Q: The target is the head-to-tail stopper protein: MSEFGGQTVTFVAYANTGTRKPLGGYQQSETLTAVTGCRHRPLSARETAEYDVNVATMVWKTTAPPEPAVLAARQHGEIRVDGVAYKIIAGPQHHVDMDGQPFKVTILSQRQTS
The starting minibinder is: HVSFAALRRRAREEASLFDPREGRRRVRVRLAGEEVEIRIYPDDDDDPDGRPVASVFVRTSSGQRYIFVAKEEDQLRR

The predicted pose of the binder on its target:
Amino acid sequence: MSEFGGQTVTFVAYANTGTRKPLGGYQQSETLTAVTGCRHRPLSARETAEYDVNVATMVWKTTAPPEPAVLAARQHGEIRVDGVAYKIIAGPQHHVDMDGQPFKVTILSQRQTS
Amino acid sequence: HVSFAALRRRAREEASLFDPREGRRRVRVRLAGEEVEIRIYPDDDDDPDGRPVASVFVRTSSGQRYIFVAKEEDQLRR
Repeated sequence: MSEFGGQTVTFVAYANTGTRKPLGGYQQSETLTAVTGCRHRPLSARETAEYDVNVATMVWKTTAPPEPAVLAARQHGEIRVDGVAYKIIAGPQHHVDMDGQPFKVTILSQRQTS
Repeated sequence: HVSFAALRRRAREEASLFDPREGRRRVRVRLAGEEVEIRIYPDDDDDPDGRPVASVFVRTSSGQRYIFVAKEEDQLRR
């Protein structure tokens, strides 16, 4: 198993419950999947320049093994690290090795503010 | 569209020529009638095996996109 770091990143999936709210829409449920072996850190200055990231708020990079919950993550989704929620702003990007096998997924995110 | 095998082969060839001490490399080539851009970056901290790696981004004019990981055994320059 590939390990990119010692952090655990929780991937949050939302699904409608089939129960309608009184004012419209549906109640949602959360499914939380903890993925070990991740690295979650601020984007470096070199990476900010190379990736052409142009935002005022600090961007975080997560590198994760290609587990099902990670592969299912999408832009505008949520991850949590040490109880802190982050909104995915770019990625997930799926990296393959030279044999075409899944190798890692990288995700850019920003801390959510309430 | 360019076949996955053709893109992978070219990505491997470019990785074998990459010298991480020279920084990012960008190559534009024609494959199967399409323009293909290959960008190679040394990777700061994505080395689960403790060996140097690089990210090889491949983009075609038809919109295909792939990201390959090039490891030391893919003949990155020492």
How does it sit on the target?

A: All structures and binding effects here are computed predictions, not measurements. The binder's fourth strand pairs with the target through backbone hydrogen bonds from I67 and V69 to target V96. Binder R8, R12, F68 and D74 surround target M98, while an acidic binder loop, D43 to D46, faces target R39, R41, R46, K61 and K104.

Q: Is the V56->I variant worse at binding than the start?

A: No, they're predicted to be comparable. Either side chain on the third strand only grazes target M98, so the extra carbon seems to add little. Binder K71 gains a salt bridge to target D97, but the start remains the current lead.

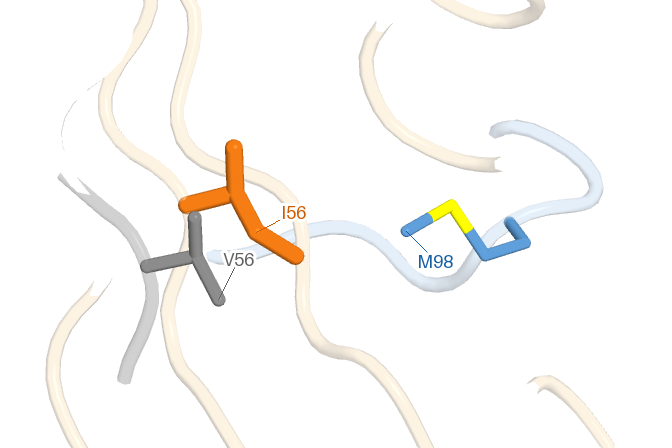
V56->I beside target M98, with the old side chain gray, the new one orange and target residues blue. In every panel, a dashed line is a polar contact in that particular model; some don't hold up in repeat predictions, and the text doesn't count them.

Q: With D46->P, would the complex be more or less stable?

A: Far more stable, as modelled, and this becomes the current lead. The loop aspartate forms salt bridges with target K61 and K104 and a hydrogen bond with T63; proline merely brushes target F4 and R39. Elsewhere, binder R39 gains bonds to target E50. Proline may stiffen the loop or ease its crowded negative charge enough to outweigh the lost contacts.

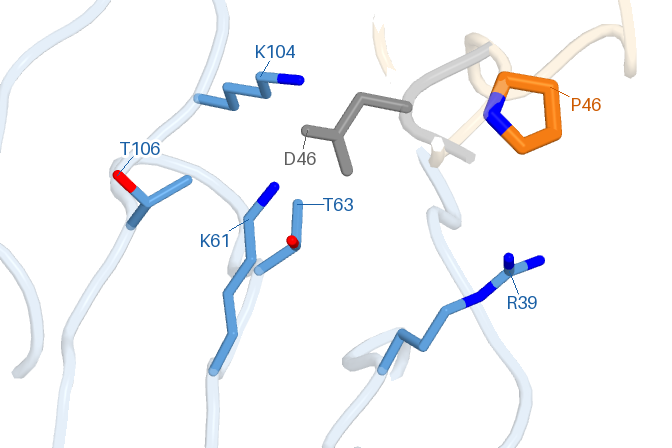
D46->P with target R39, K61, T63 and K104.

Q: Good or bad for binding: A5->D with P46->A?

A: Bad, by prediction. Position 5, on the first helix, makes no lasting contact either way. Alanine loses proline's light contacts, and binder D43 and D44 lose bonds to target K61 and S44, respectively. That would fit a looser loop, though neither mutation is tested alone.

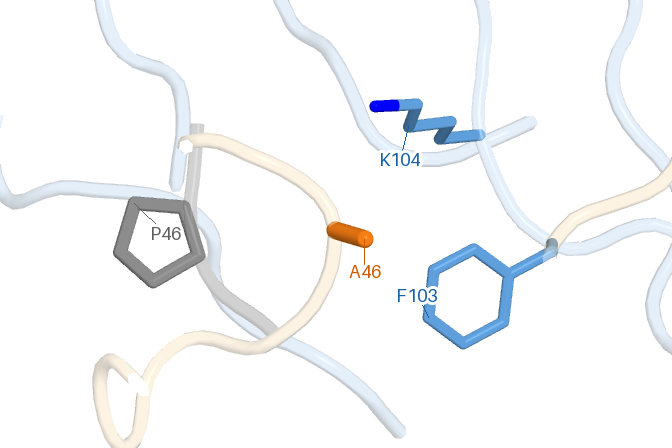
P46->A near target F103 and K104, with the old binder overlaid on the new pose.

Q: After D74->P, does the binder hold the target more or less avidly?

A: Far less avidly, the prediction suggests. This loop position stops resting against target M98, and binder R8 loses its hydrogen bond to that residue's backbone. Proline may impose an unsuitable loop shape here.

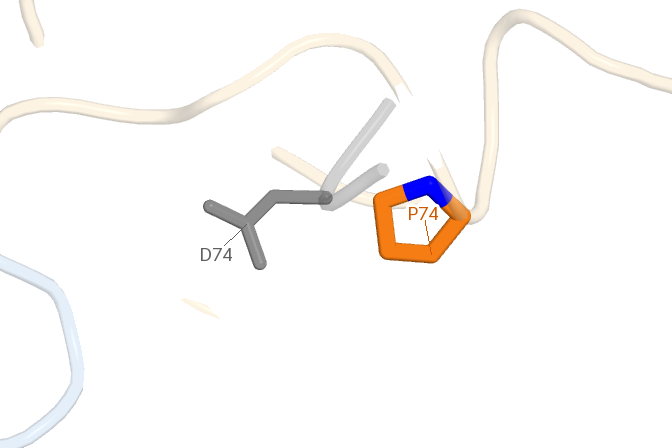
D74->P, with the old binder overlaid on the new pose.

Q: Does I67->R bind worse than the current lead?

A: Yes, it's predicted to be far worse. Isoleucine lies against target Q93 and H95 within the strand pairing. The arginine variant cannot be placed reliably, so its contacts are unknown; a long, charged side chain plausibly fits poorly there.

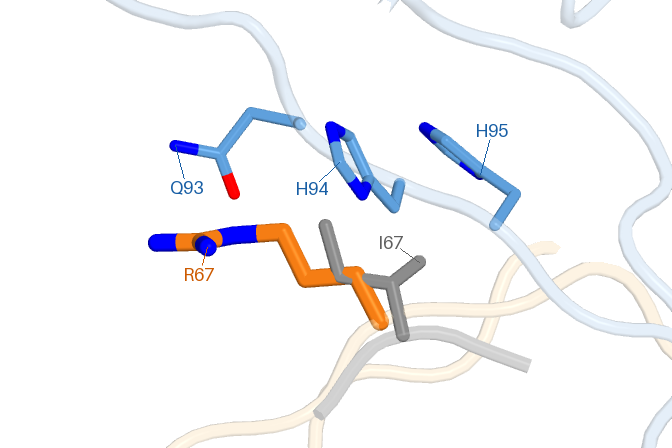
I67->R overlaid on the earlier pose, with target Q93, H94 and H95.

Q: Would A11->M with R26->M make the complex more or less stable?

A: Less stable, as computed. On the helix, methionine 11 meets target M98 more fully than alanine does, while strand position 26 still makes no lasting contact. Binder R8 and R39 lose hydrogen bonds to the target backbone, but neither mutation can be singled out.

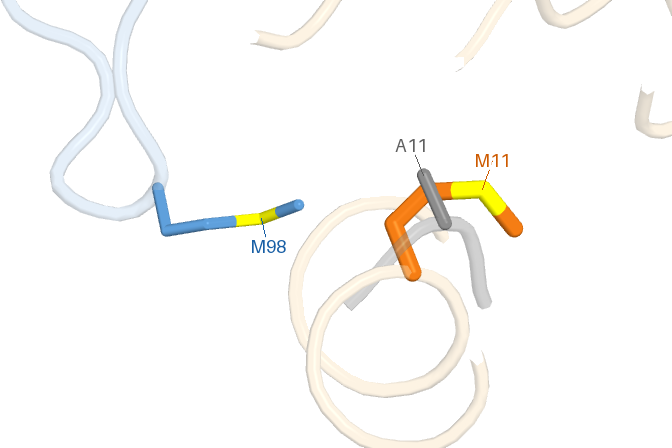
A11->M beside target M98.

Q: Is D44->N with V69->R good or bad for binding?

A: Very bad, in the prediction. In the current lead, binder D44 bonds to target S44 and R46, and V69 nestles against target H95 and F103. The variant has no dependable placement. Removing a salt bridge or putting charge into a nonpolar contact could each be responsible.

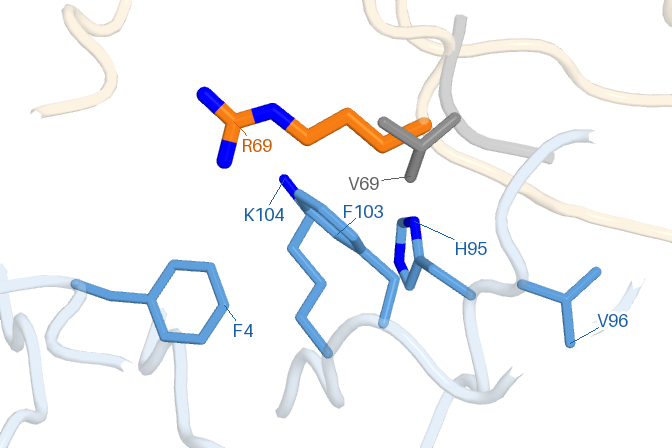
V69->R overlaid on the earlier pose, with target H95, V96 and F103.

Q: Does I67->K make binding more or less avid?

A: Less avid, as modelled. Lysine keeps the strand pairing and the contacts with target Q93 and H95, even adding a hydrogen bond to Q93. However, binder V69 loses contact with H95, and R8 its bond to target M98. Isoleucine, branched near the backbone and well suited to strands, may support this edge better.

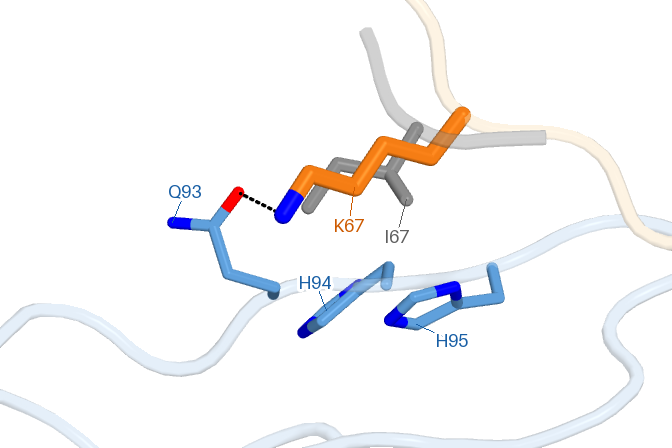
I67->K with target Q93, H94 and H95.

Q: Is the variant with R8->A and V53->L worse at binding?

A: No, it's predicted to be better, and both mutations join P46 in the current lead. Loop residue L53 reaches target F103, where valine makes no lasting contact. Alanine 8 gives up arginine's hydrogen bond to target M98 and contact with D99, and the salt bridges to target E50 also go. The new hydrophobic contact may outweigh those losses, but the mutations' effects aren't separated.

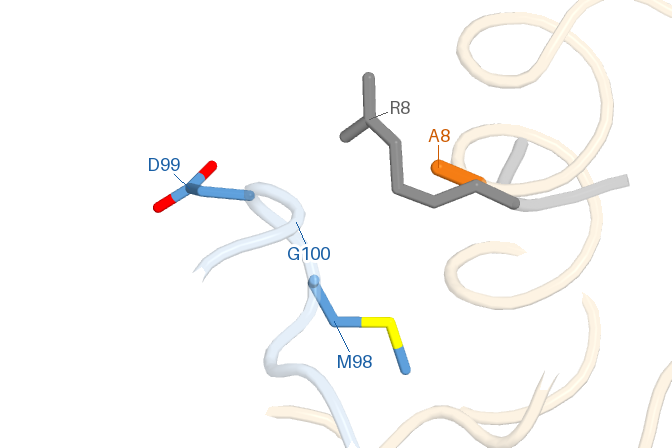
R8->A with target M98, D99 and G100.

Q: If I67->V and A70->L go in, is the complex more or less stable?

A: Far less stable, by prediction. The shorter valine keeps the backbone pairing and touches target H95, but no longer Q93. On the same strand, leucine 70 only skims target M98, as alanine does. Lost coverage or awkward added bulk could be the cause.

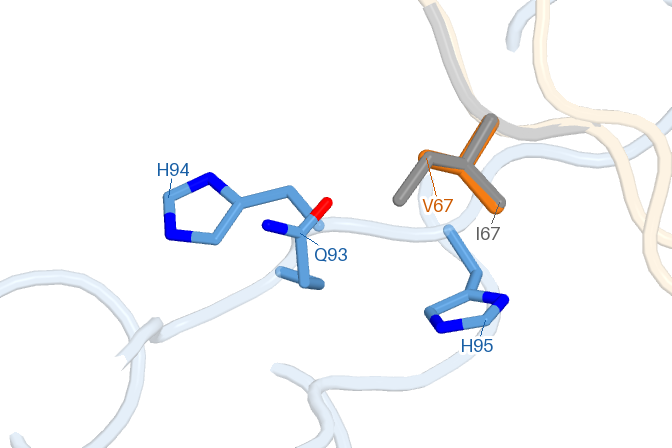
I67->V with target Q93, H94 and H95.

Q: Good or bad: R12->V with D45->E?

A: Very bad for predicted binding. Valine on the helix still touches target M98 but cannot form arginine's salt bridge to D99, although binder R77 picks one up. Glutamate keeps the salt bridges to target R39, R41 and K61, yet no longer fits closely against R39. Either change could matter.

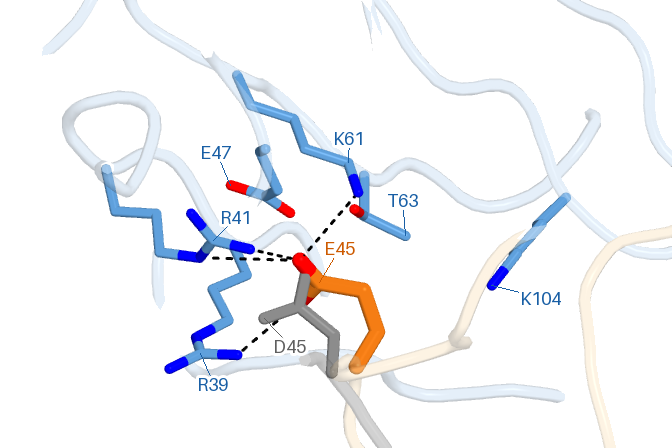
D45->E with target R39, R41, E47 and K61.

Q: After R12->Q and V69->R, is binding more or less avid?

A: Much less avid, as computed. Glutamine keeps the contact with target M98 but loses the D99 salt bridge. Arginine 69 retains the backbone pairing and target F103 while losing H95, and binder K71 leaves F103. Both variants carrying R69 fare badly, though each has a second mutation.

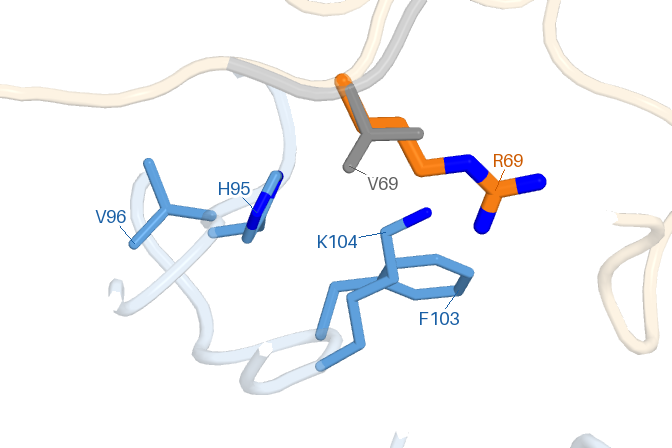
V69->R with target H95, V96, F103 and K104.

Q: Is D45->E alone worse than the current lead?

A: Yes, far worse in the prediction. The charge is unchanged and the salt bridges to target R39 and R41 persist, but the longer side chain meets T63 and loses K61. Since the K61 bridge survives in the earlier E45 variant, the likelier shared problem is that an extra carbon fits this basic patch poorly.

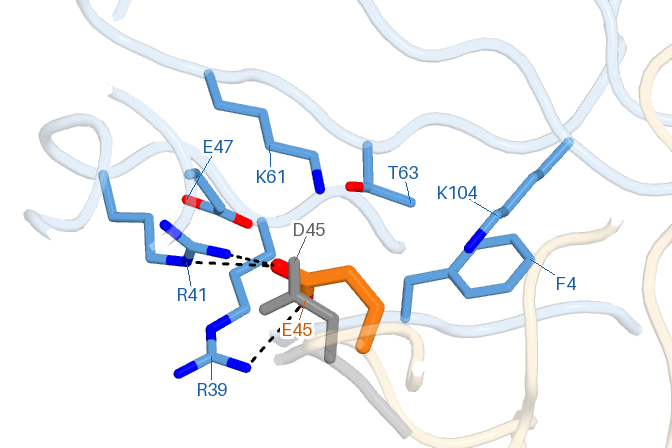
D45->E with target R39, R41, K61 and T63.

Q: Would A15->G with P46->I leave the complex more or less stable?

A: It's expected to be far less stable. Glycine loses alanine's faint contact with target M98 and tends to weaken helices. Isoleucine grazes only target F4, and binder D45 shifts its packing from target R39 to T63. A loosened helix or a rearranged loop could account for the drop.

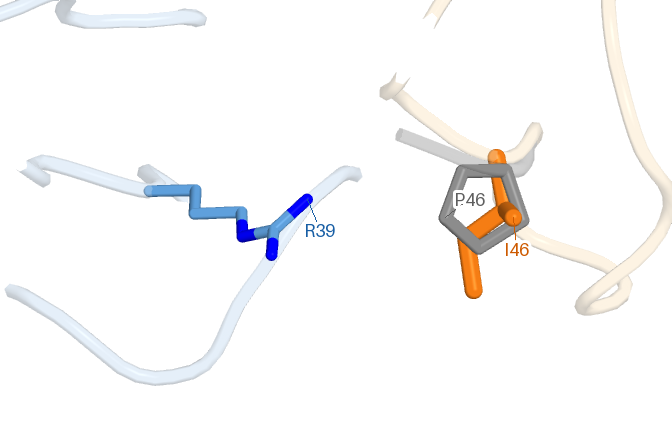
P46->I beside target R39.

Q: Are binder mutations R39->W and D45->N good or bad together?

A: Very bad for modelled binding. Position 39, on the second strand, has no persistent contact before or after. Neutral asparagine loses the salt bridges to target R39, R41 and K61. That lost charge is the likelier cause, though tryptophan could contribute.

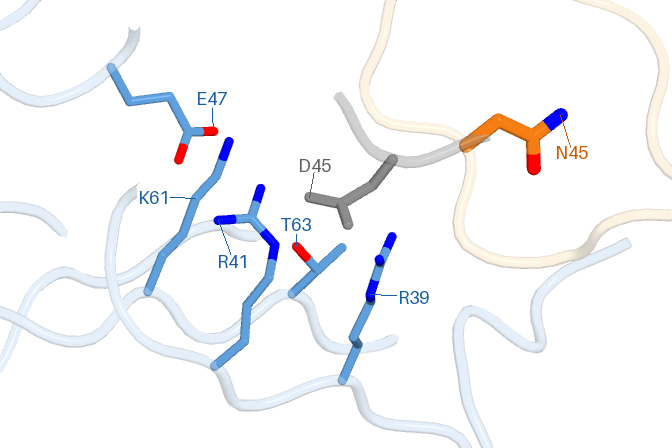
D45->N with target R39, R41, E47 and K61.

Q: With D43->L and D44->S, does it bind more or less avidly?

A: Less avidly, by prediction. Leucine loses the salt bridge to target K104, and serine trades bonds to target S44 and R46 for a hydrogen bond to E47. Binder D47 takes up K104, apparently without making up the difference.

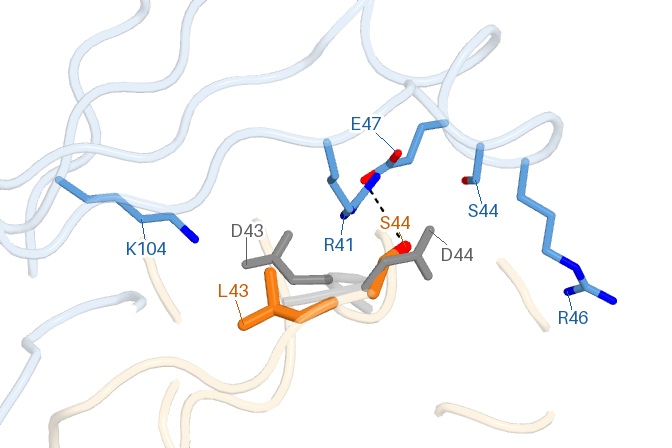
D43->L and D44->S with target S44, R46, E47 and K104.

Q: Is R12->M worse at binding than the current lead?

A: Yes, it's predicted to be worse. Methionine still lies against target M98 but makes no salt bridge to D99. As a lone mutation, it suggests that arginine's charge contributes beyond its packing.

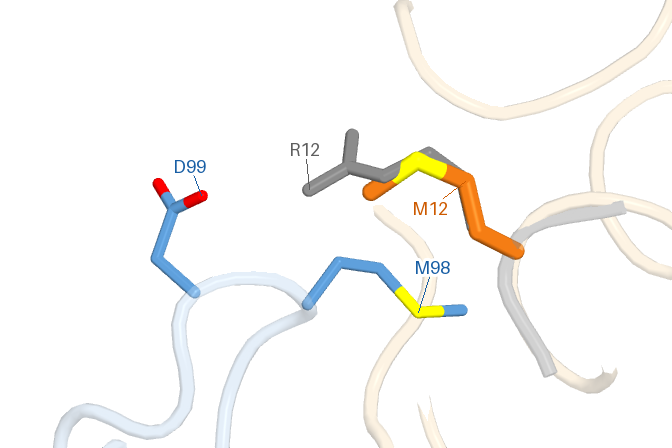
R12->M with target M98 and D99.

Q: Which design is best overall?

A: The one carrying R8->A, D46->P and V53->L, predicted to bind far better than the start, with a confidently modelled interface: HVSFAALARRAREEASLFDPREGRRRVRVRLAGEEVEIRIYPDDDPDPDGRPLASVFVRTSSGQRYIFVAKEEDQLRR

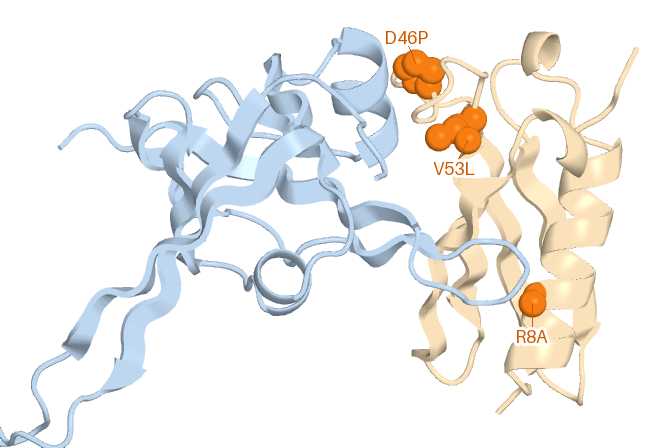
The final complex, with the target pale blue, the binder pale orange and side chains that differ from the start as orange spheres.

Q: What does this target want from a binder?

A: The predictions favor a strand paired with target V96, carrying branched, nonpolar I67 and V69 against target Q93, H95 and F103, with binder F68 against target M98. They favor positive R12 beside target D99, and aspartates at 43 to 45 facing the basic patch, especially the short D45. Proline suits binder position 46, and small A8 with hydrophobic L53 helps as a pair.

They disfavor positive charge at binder position 67 and probably 69, proline at 74, a longer side chain at 45, and removing the charge from 12 or, less certainly, from 43 to 45.